An antibody Fv against a DUF1573 domain

The starting design was an antibody Fv that sat across several strands and adjoining loops of a DUF1573 domain-containing protein from the Bacteroidota/Chlorobiota group. All structures here were predicted, and every binding outcome was computed from their interfaces rather than measured.

Target: MSFEDSKYDFGEIIQGEKISHSFTFTNTGDAPLIISSVRATCGCTVPTWSKEPIEPGDSEEIKVVFDSEGKSGTQTKDITIISNAVPNTSVLRITGEVIVP

Starting design: VH: DVQLQESGPSLVKPSQTLSLTCSVTGDSINNDEWSWIRKFPGNRLEYMGYVDDKGKTFYNPSLKSRISITRDTSKNQYYLDLNSVTTEDTATYYCANENFEYWGQGTLVTVSA VL: DIVLTQSPATLSVTPGNSVSLSCRASQSIYQALHWYQQKSHESPRLLIKAAYILQSGIPSRFSGSGSGTDFTLSINSVETEDFGMYFCQQFLTKNPTFGGGTKLEIK

Numbering runs sequentially along each chain. Binder residues are marked heavy or light, and all others are the target's.

Heavy N30 and heavy N31 hydrogen-bonded along the target stretch from K71 to K77, while heavy E33, heavy D53 and heavy E98 lay against the loop carrying T41 and C42. Salt bridges joined heavy D53 to K71, heavy E101 to R93, and light K49 to D78. The light chain also covered I82, P87, N88 and V91, and reached R39 through the backbone of CDR-L3.

The first variant was heavy N30T + heavy D32E + light Y30F + light A32L. The heavy N30 backbone had bonded to K71, and light Y30 had rested on I82 and N88. Heavy D32 only grazed C42 and K77, as light A32 did T89. Predicted affinity went up, and this became the working design. Heavy T30 kept the K71 bond and reached the G70 backbone, heavy E32 stayed marginal, and light F30 and light L32 both met I82. Better burial of that isoleucine and the threonine's hydrogen bond could each have helped.

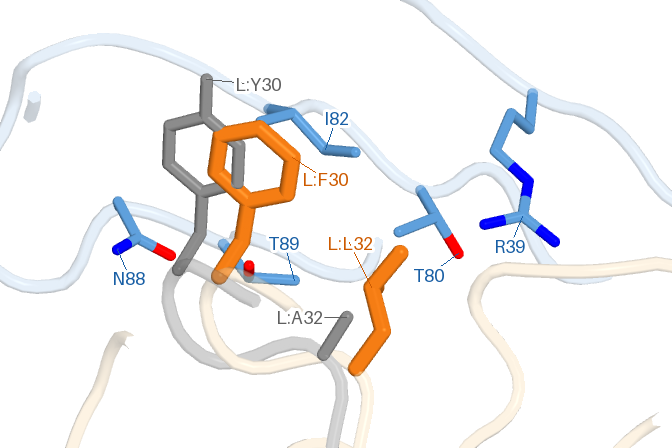
Light Y30F + light A32L near target I82, N88 and T89, with old side chains gray, new ones orange and target residues blue. Throughout, dashed lines are the polar contacts of just the one model drawn; the text goes by what most predictions agree on, which may be fewer bonds.

Next came heavy N31V + heavy E32V + light Y52K + light L92I. Heavy N31, in CDR-H1, had lain against K71 and bonded to S72, Q75 and K77. Light Y52 had covered P87 and bonded to the T89 backbone, while the other two were peripheral. The Fv was predicted to bind far more loosely, with no reliable placement. Valine cannot reproduce an amide's hydrogen bonds, and lysine offers proline no ring, so either loss may have mattered.

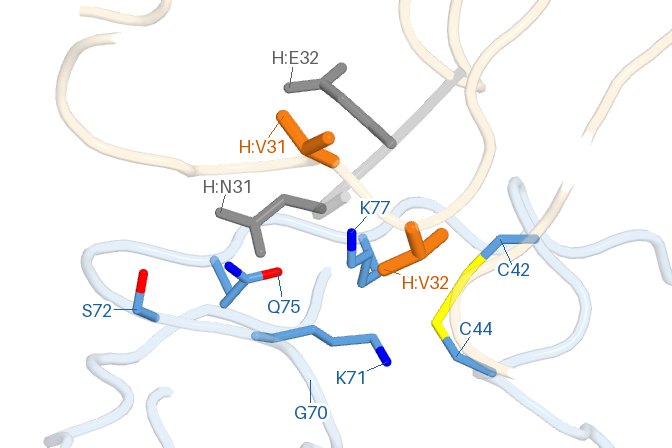
Heavy N31V + heavy E32V beside target K71, S72, Q75 and K77.

Light F91S + light L92F changed CDR-L3, where the light F91 backbone had bonded to R39 and light L92 had only brushed it. Modelled binding outperformed the working design, and both mutations were kept. Both positions now bonded to R39 through their backbones, and light F30 picked up N88. The new side chains perhaps let the loop present its main chain better to the arginine.

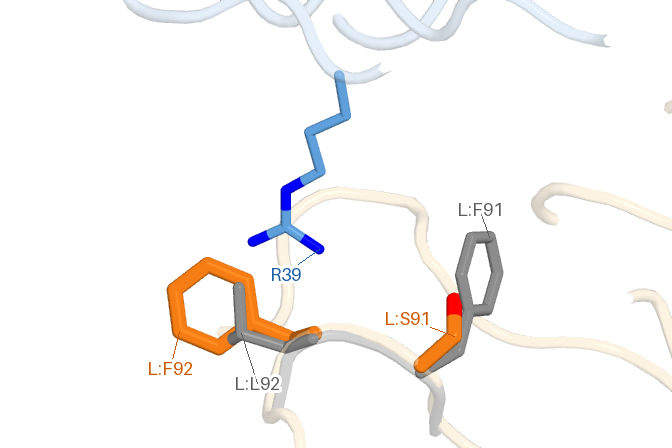
Light F91S + light L92F beside target R39.

Heavy N31D + heavy D53S altered the asparagine bonded to S72 and Q75 and the CDR-H2 aspartate that touched C42 and paired with K71. Predicted affinity fell sharply, and no dependable complex emerged. Aspartate lacks asparagine's side-chain donor, and serine cannot form a salt bridge, which together might explain it.

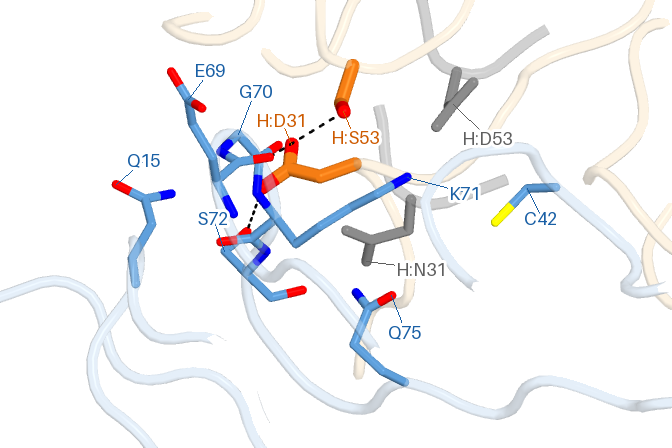
Heavy N31D + heavy D53S with target C42, K71, S72 and Q75.

Heavy T30M + heavy N31Y replaced the neighbours that hydrogen-bonded to G70, K71, S72, Q75 and K77. This Fv was expected to bind much more weakly, and its position was uncertain. Larger side chains probably fitted poorly where short polar ones had approached the target backbone.

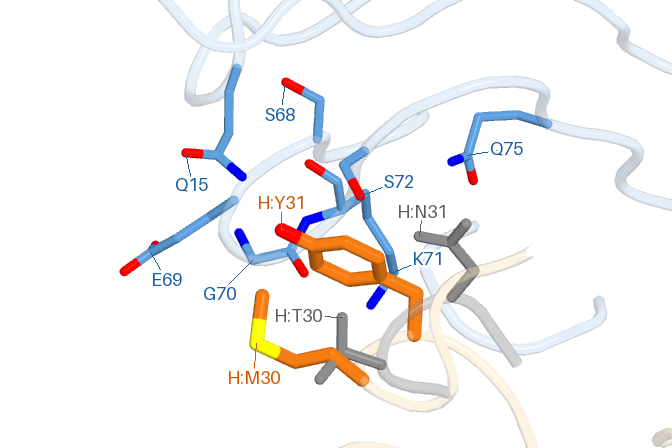
Heavy T30M + heavy N31Y laid onto the earlier design's pose, near target G70, K71, S72 and Q75.

In heavy E32R + light F30L, the glutamate had skimmed C42 and K77, and the phenylalanine had covered I82 and N88. Computed binding fell far short of the working design. Heavy R32 grazed only C42, and light L30 kept only I82. CDR-H3 also lost links it held in the working design, from heavy E98 to the C42 backbone, heavy N99 to D78 and heavy E101 to R93. Reversing a charge near K77 may have unsettled that region, though the smaller light-chain residue could share the blame.

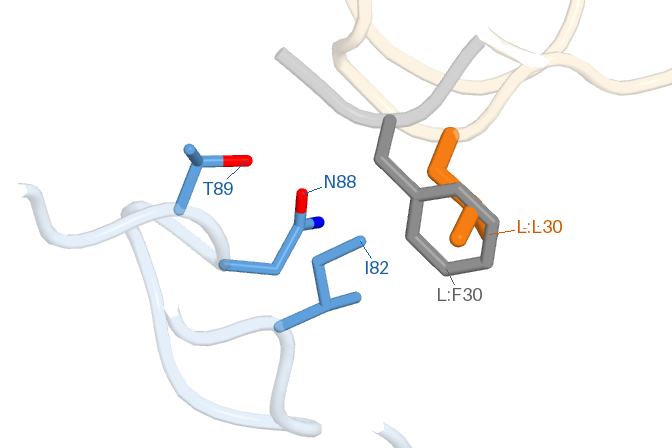
Light F30L beside target I82, N88 and T89.

Heavy E101W + light F30G + light Y52I changed the partner of R93, the ring over I82 and N88, and the ring against P87. Predicted affinity dropped steeply, leaving no trustworthy arrangement to inspect. Giving up a salt bridge and aromatic packing together was presumably too costly.

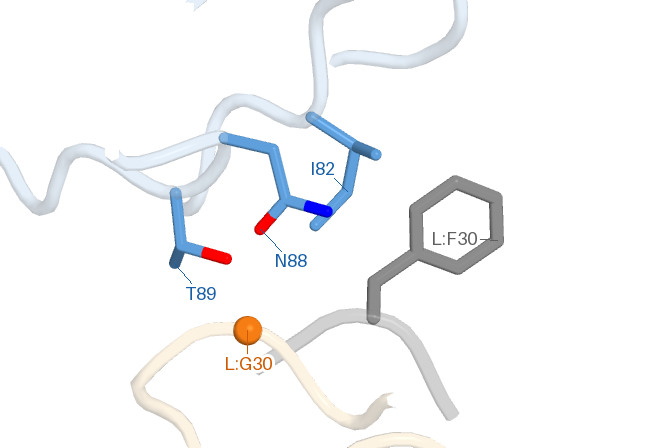
Light F30G with target I82, N88 and T89.

Light Y52W + light S91G replaced the CDR-L2 tyrosine at P87 and T89 and the serine whose backbone met R39. The Fv was predicted to bind more loosely. Light G91 still bonded to R39, and light W52 still touched P87 but lost the T89 bond, plausibly for want of a hydroxyl. The light Q31 backbone also released T89, heavy N99 and heavy E101 lost D78 and R93, and heavy K54 came near the similarly charged K71. That spread suggested a shift across the interface.

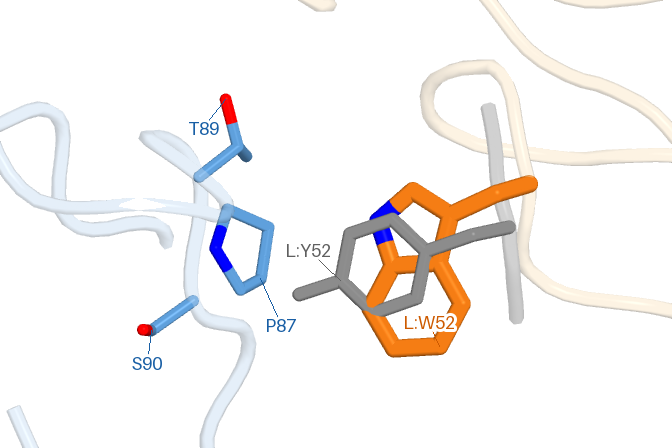
Light Y52W beside target P87, T89 and S90.

Light K49G + light I53V + light S91E involved the framework lysine paired with D78, the isoleucine on V91 and the serine at R39. In the model it badly underperformed the working design. Light E91 kept the backbone bond without gaining a salt bridge, and neither shortened residue held a steady contact. Heavy N99 lost D78, heavy E101 lost R93, and the light Q31 backbone lost T89. Light K49 may therefore have been useful despite lying near the positive R93.

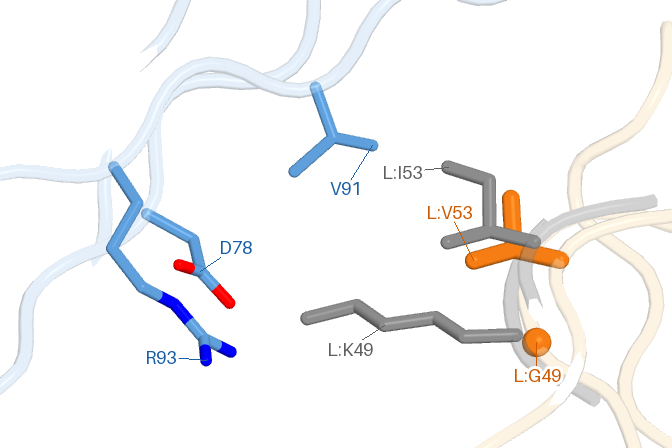
Light K49G + light I53V with target D78, V91 and R93.

In heavy D27Y + heavy D53E + heavy N99R, the old residues had respectively grazed T74, engaged C42 and K71, and bonded to D78. Predicted affinity went down a long way. Heavy Y27 remained marginal, and heavy E53 kept C42 but lost the salt bridge, suggesting that length mattered as well as charge. Heavy R99 traded D78 for packing and a hydrogen bond at T76, but its charge sat close to R93, probably unfavorably.

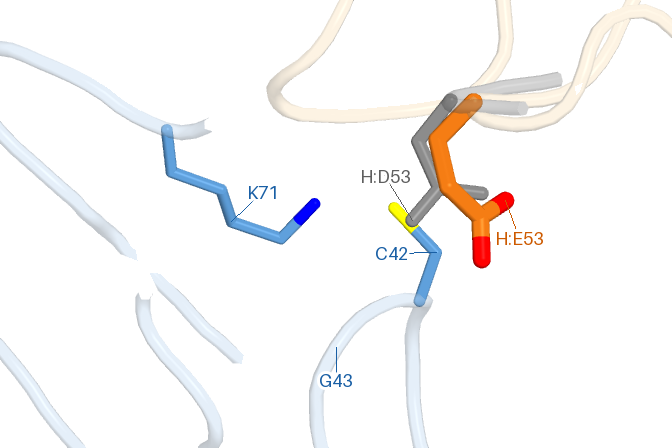
Heavy D53E beside target C42, G43 and K71.

Heavy S28T + heavy E32D + heavy D53S + heavy E98L combined fringe positions near S72 and K77 with more central ones. Heavy D53 had paired with K71, and heavy E98 had lain on T41 and C42, bonding to the latter's backbone. The Fv was modelled as binding far less tightly and could not be placed with confidence. Losing both carboxylates around C42 seemed a likelier cause than the conservative mutations.

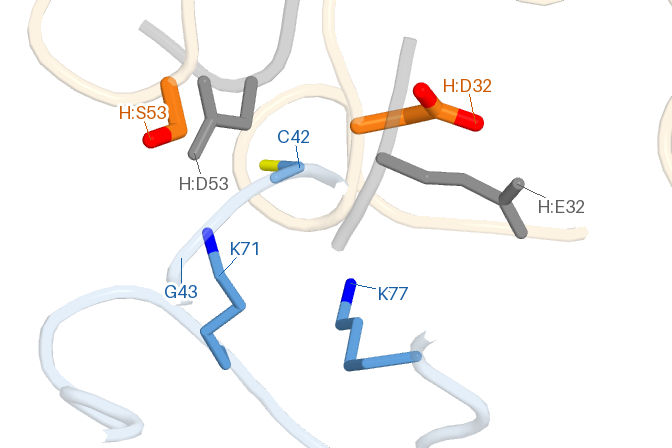
Heavy D53S + heavy E32D with target C42, G43, K71 and K77.

Heavy S28G + heavy N31Y + heavy E101W + light Y52F changed a serine skirting S72 and the partners of Q75, R93 and T89. Computed binding was much poorer than the working design's, with no convincing docking geometry. Several polar anchors were replaced at once, so their costs could not be separated.

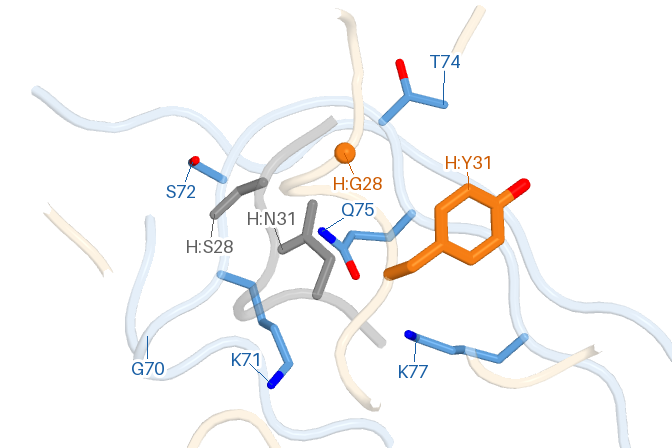
Heavy N31Y + heavy S28G near target K71, S72, T74 and Q75.

Heavy D53W + heavy E98V + light Q31H + light Y52W replaced both acids at C42 and both residues on P87, of which light Q31 had also hydrogen-bonded with N88 and T89. Predicted affinity declined steeply, and the binding mode was unresolved. The new shapes probably suited these polar sites poorly.

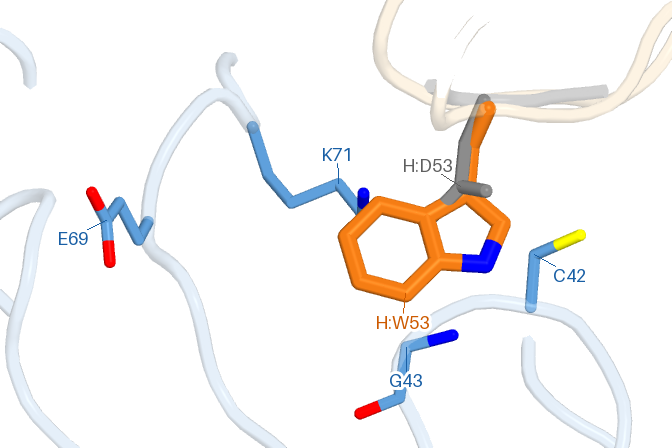
Heavy D53W superimposed on the earlier design's pose, near target C42, G43, E69 and K71.

In heavy E98D + heavy E101W + light L32F + light S91G, the old residues had met T41 and C42, R93, I82 and R39, respectively. The Fv was expected to hold the target far more loosely, and no credible pose was found. Tryptophan could not keep the salt bridge, and the shorter acid or the bulkier ring near I82 may have added to the damage.

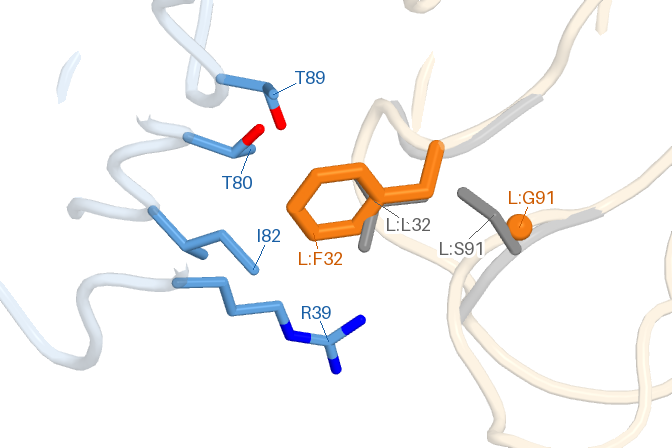
Light L32F + light S91G laid onto the earlier design's pose, with target R39, T80, I82 and T89.

Heavy N99Q + light L32Y + light Y52F + light F92Y altered the contacts with D78, I82, P87 and T89, and R39. Its predicted binding trailed the working design by a wide margin, and its contacts could not be read reliably. Most of these mutations were chemically modest, but crowding near I82 or removal of the light Y52 hydroxyl could have been enough.

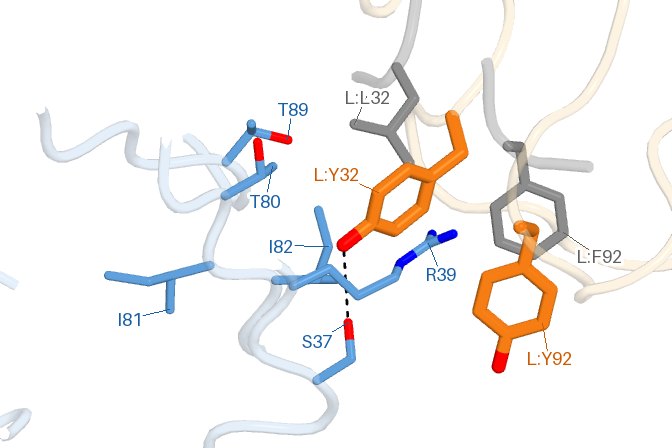
Light L32Y + light F92Y near target R39, T80 and I82.

Heavy E33Q + heavy K56G + light P96L changed a glutamate that by then only grazed C42 and two residues with no lasting target contact. Predicted affinity went up, and all three entered the working design. Heavy Q33 still only grazed C42, and the others gained no steady partner, so the contacts did not explain the gain.

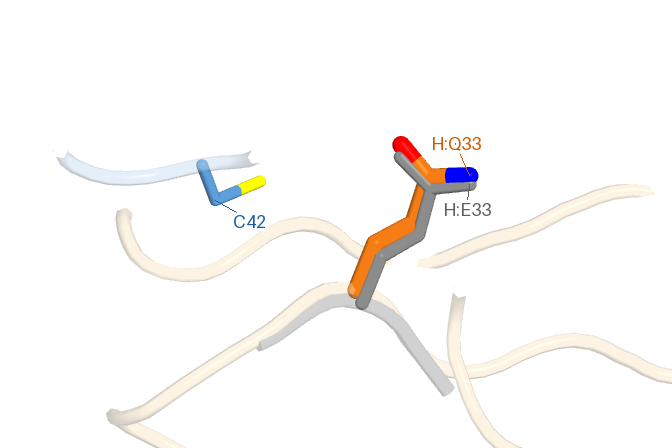
Heavy E33Q beside target C42.

Heavy N31I + heavy E32Q + light Y52N + light F92E replaced the asparagine at S72 and Q75, its marginal neighbour, the tyrosine on P87 and a backbone partner of R39. The Fv was predicted to bind much more loosely, without a well-defined orientation. Loss of the heavy N31 amide and the light Y52 ring again offered a plausible reason.

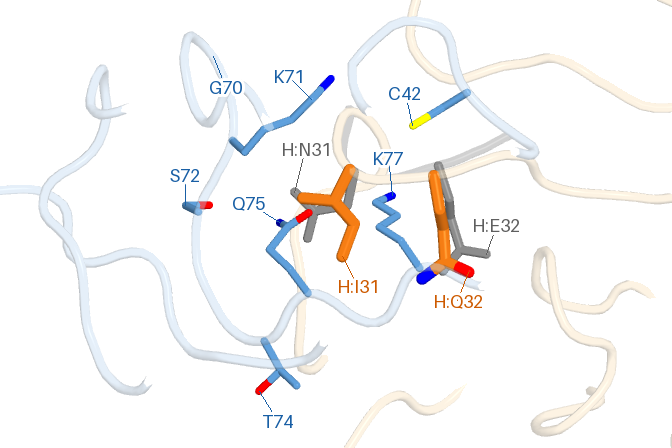
Heavy N31I + heavy E32Q with target K71, S72, Q75 and K77.

The best design carried N30T + D32E + E33Q + K56G on the heavy chain and Y30F + A32L + F91S + L92F + P96L on the light chain. Its predicted binding was far better than that of the starting design, and its interface was modelled with confidence.

Final design: VH: DVQLQESGPSLVKPSQTLSLTCSVTGDSITNEQWSWIRKFPGNRLEYMGYVDDKGGTFYNPSLKSRISITRDTSKNQYYLDLNSVTTEDTATYYCANENFEYWGQGTLVTVSA VL: DIVLTQSPATLSVTPGNSVSLSCRASQSIFQLLHWYQQKSHESPRLLIKAAYILQSGIPSRFSGSGSGTDFTLSINSVETEDFGMYFCQQSFTKNLTFGGGTKLEIK

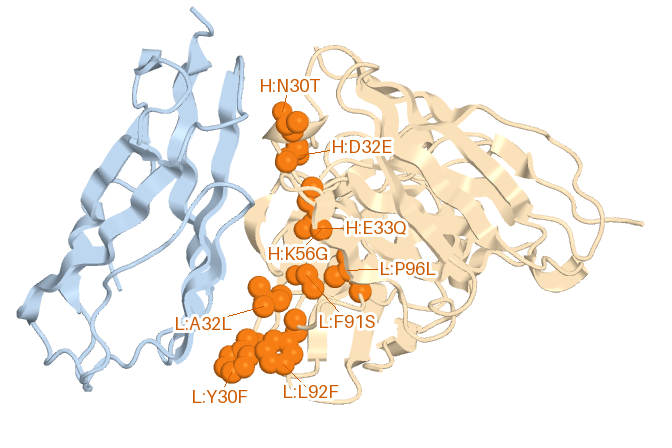
The final complex, with the target pale blue, the binder pale orange and side chains that differ from the start as orange spheres.

Against this target, the predictions favored closely fitted polar residues on the heavy chain. That meant threonine at heavy 30 for G70, asparagine at heavy 31 for S72 and Q75, aspartate at heavy 53 for K71, glutamate at heavy 98 for the C42 backbone, asparagine at heavy 99 for D78, and glutamate at heavy 101 for R93. On the light chain they favored hydrophobic cover from light F30 and light L32 over I82 and from light I53 over V91. Light Q31 and light Y52 combined packing with hydrogen bonds from P87 to T89, light K49 paired with D78, and light S91 and light F92 offered their backbones to R39.

The predictions disfavored every variant that replaced heavy N31 or light Y52, altered a salt-bridging residue, or put a ring at light 32, as well as those that removed the ring at light 30. Since mutations always came in groups, those preferences were inferred from combinations, and none was established for a position alone.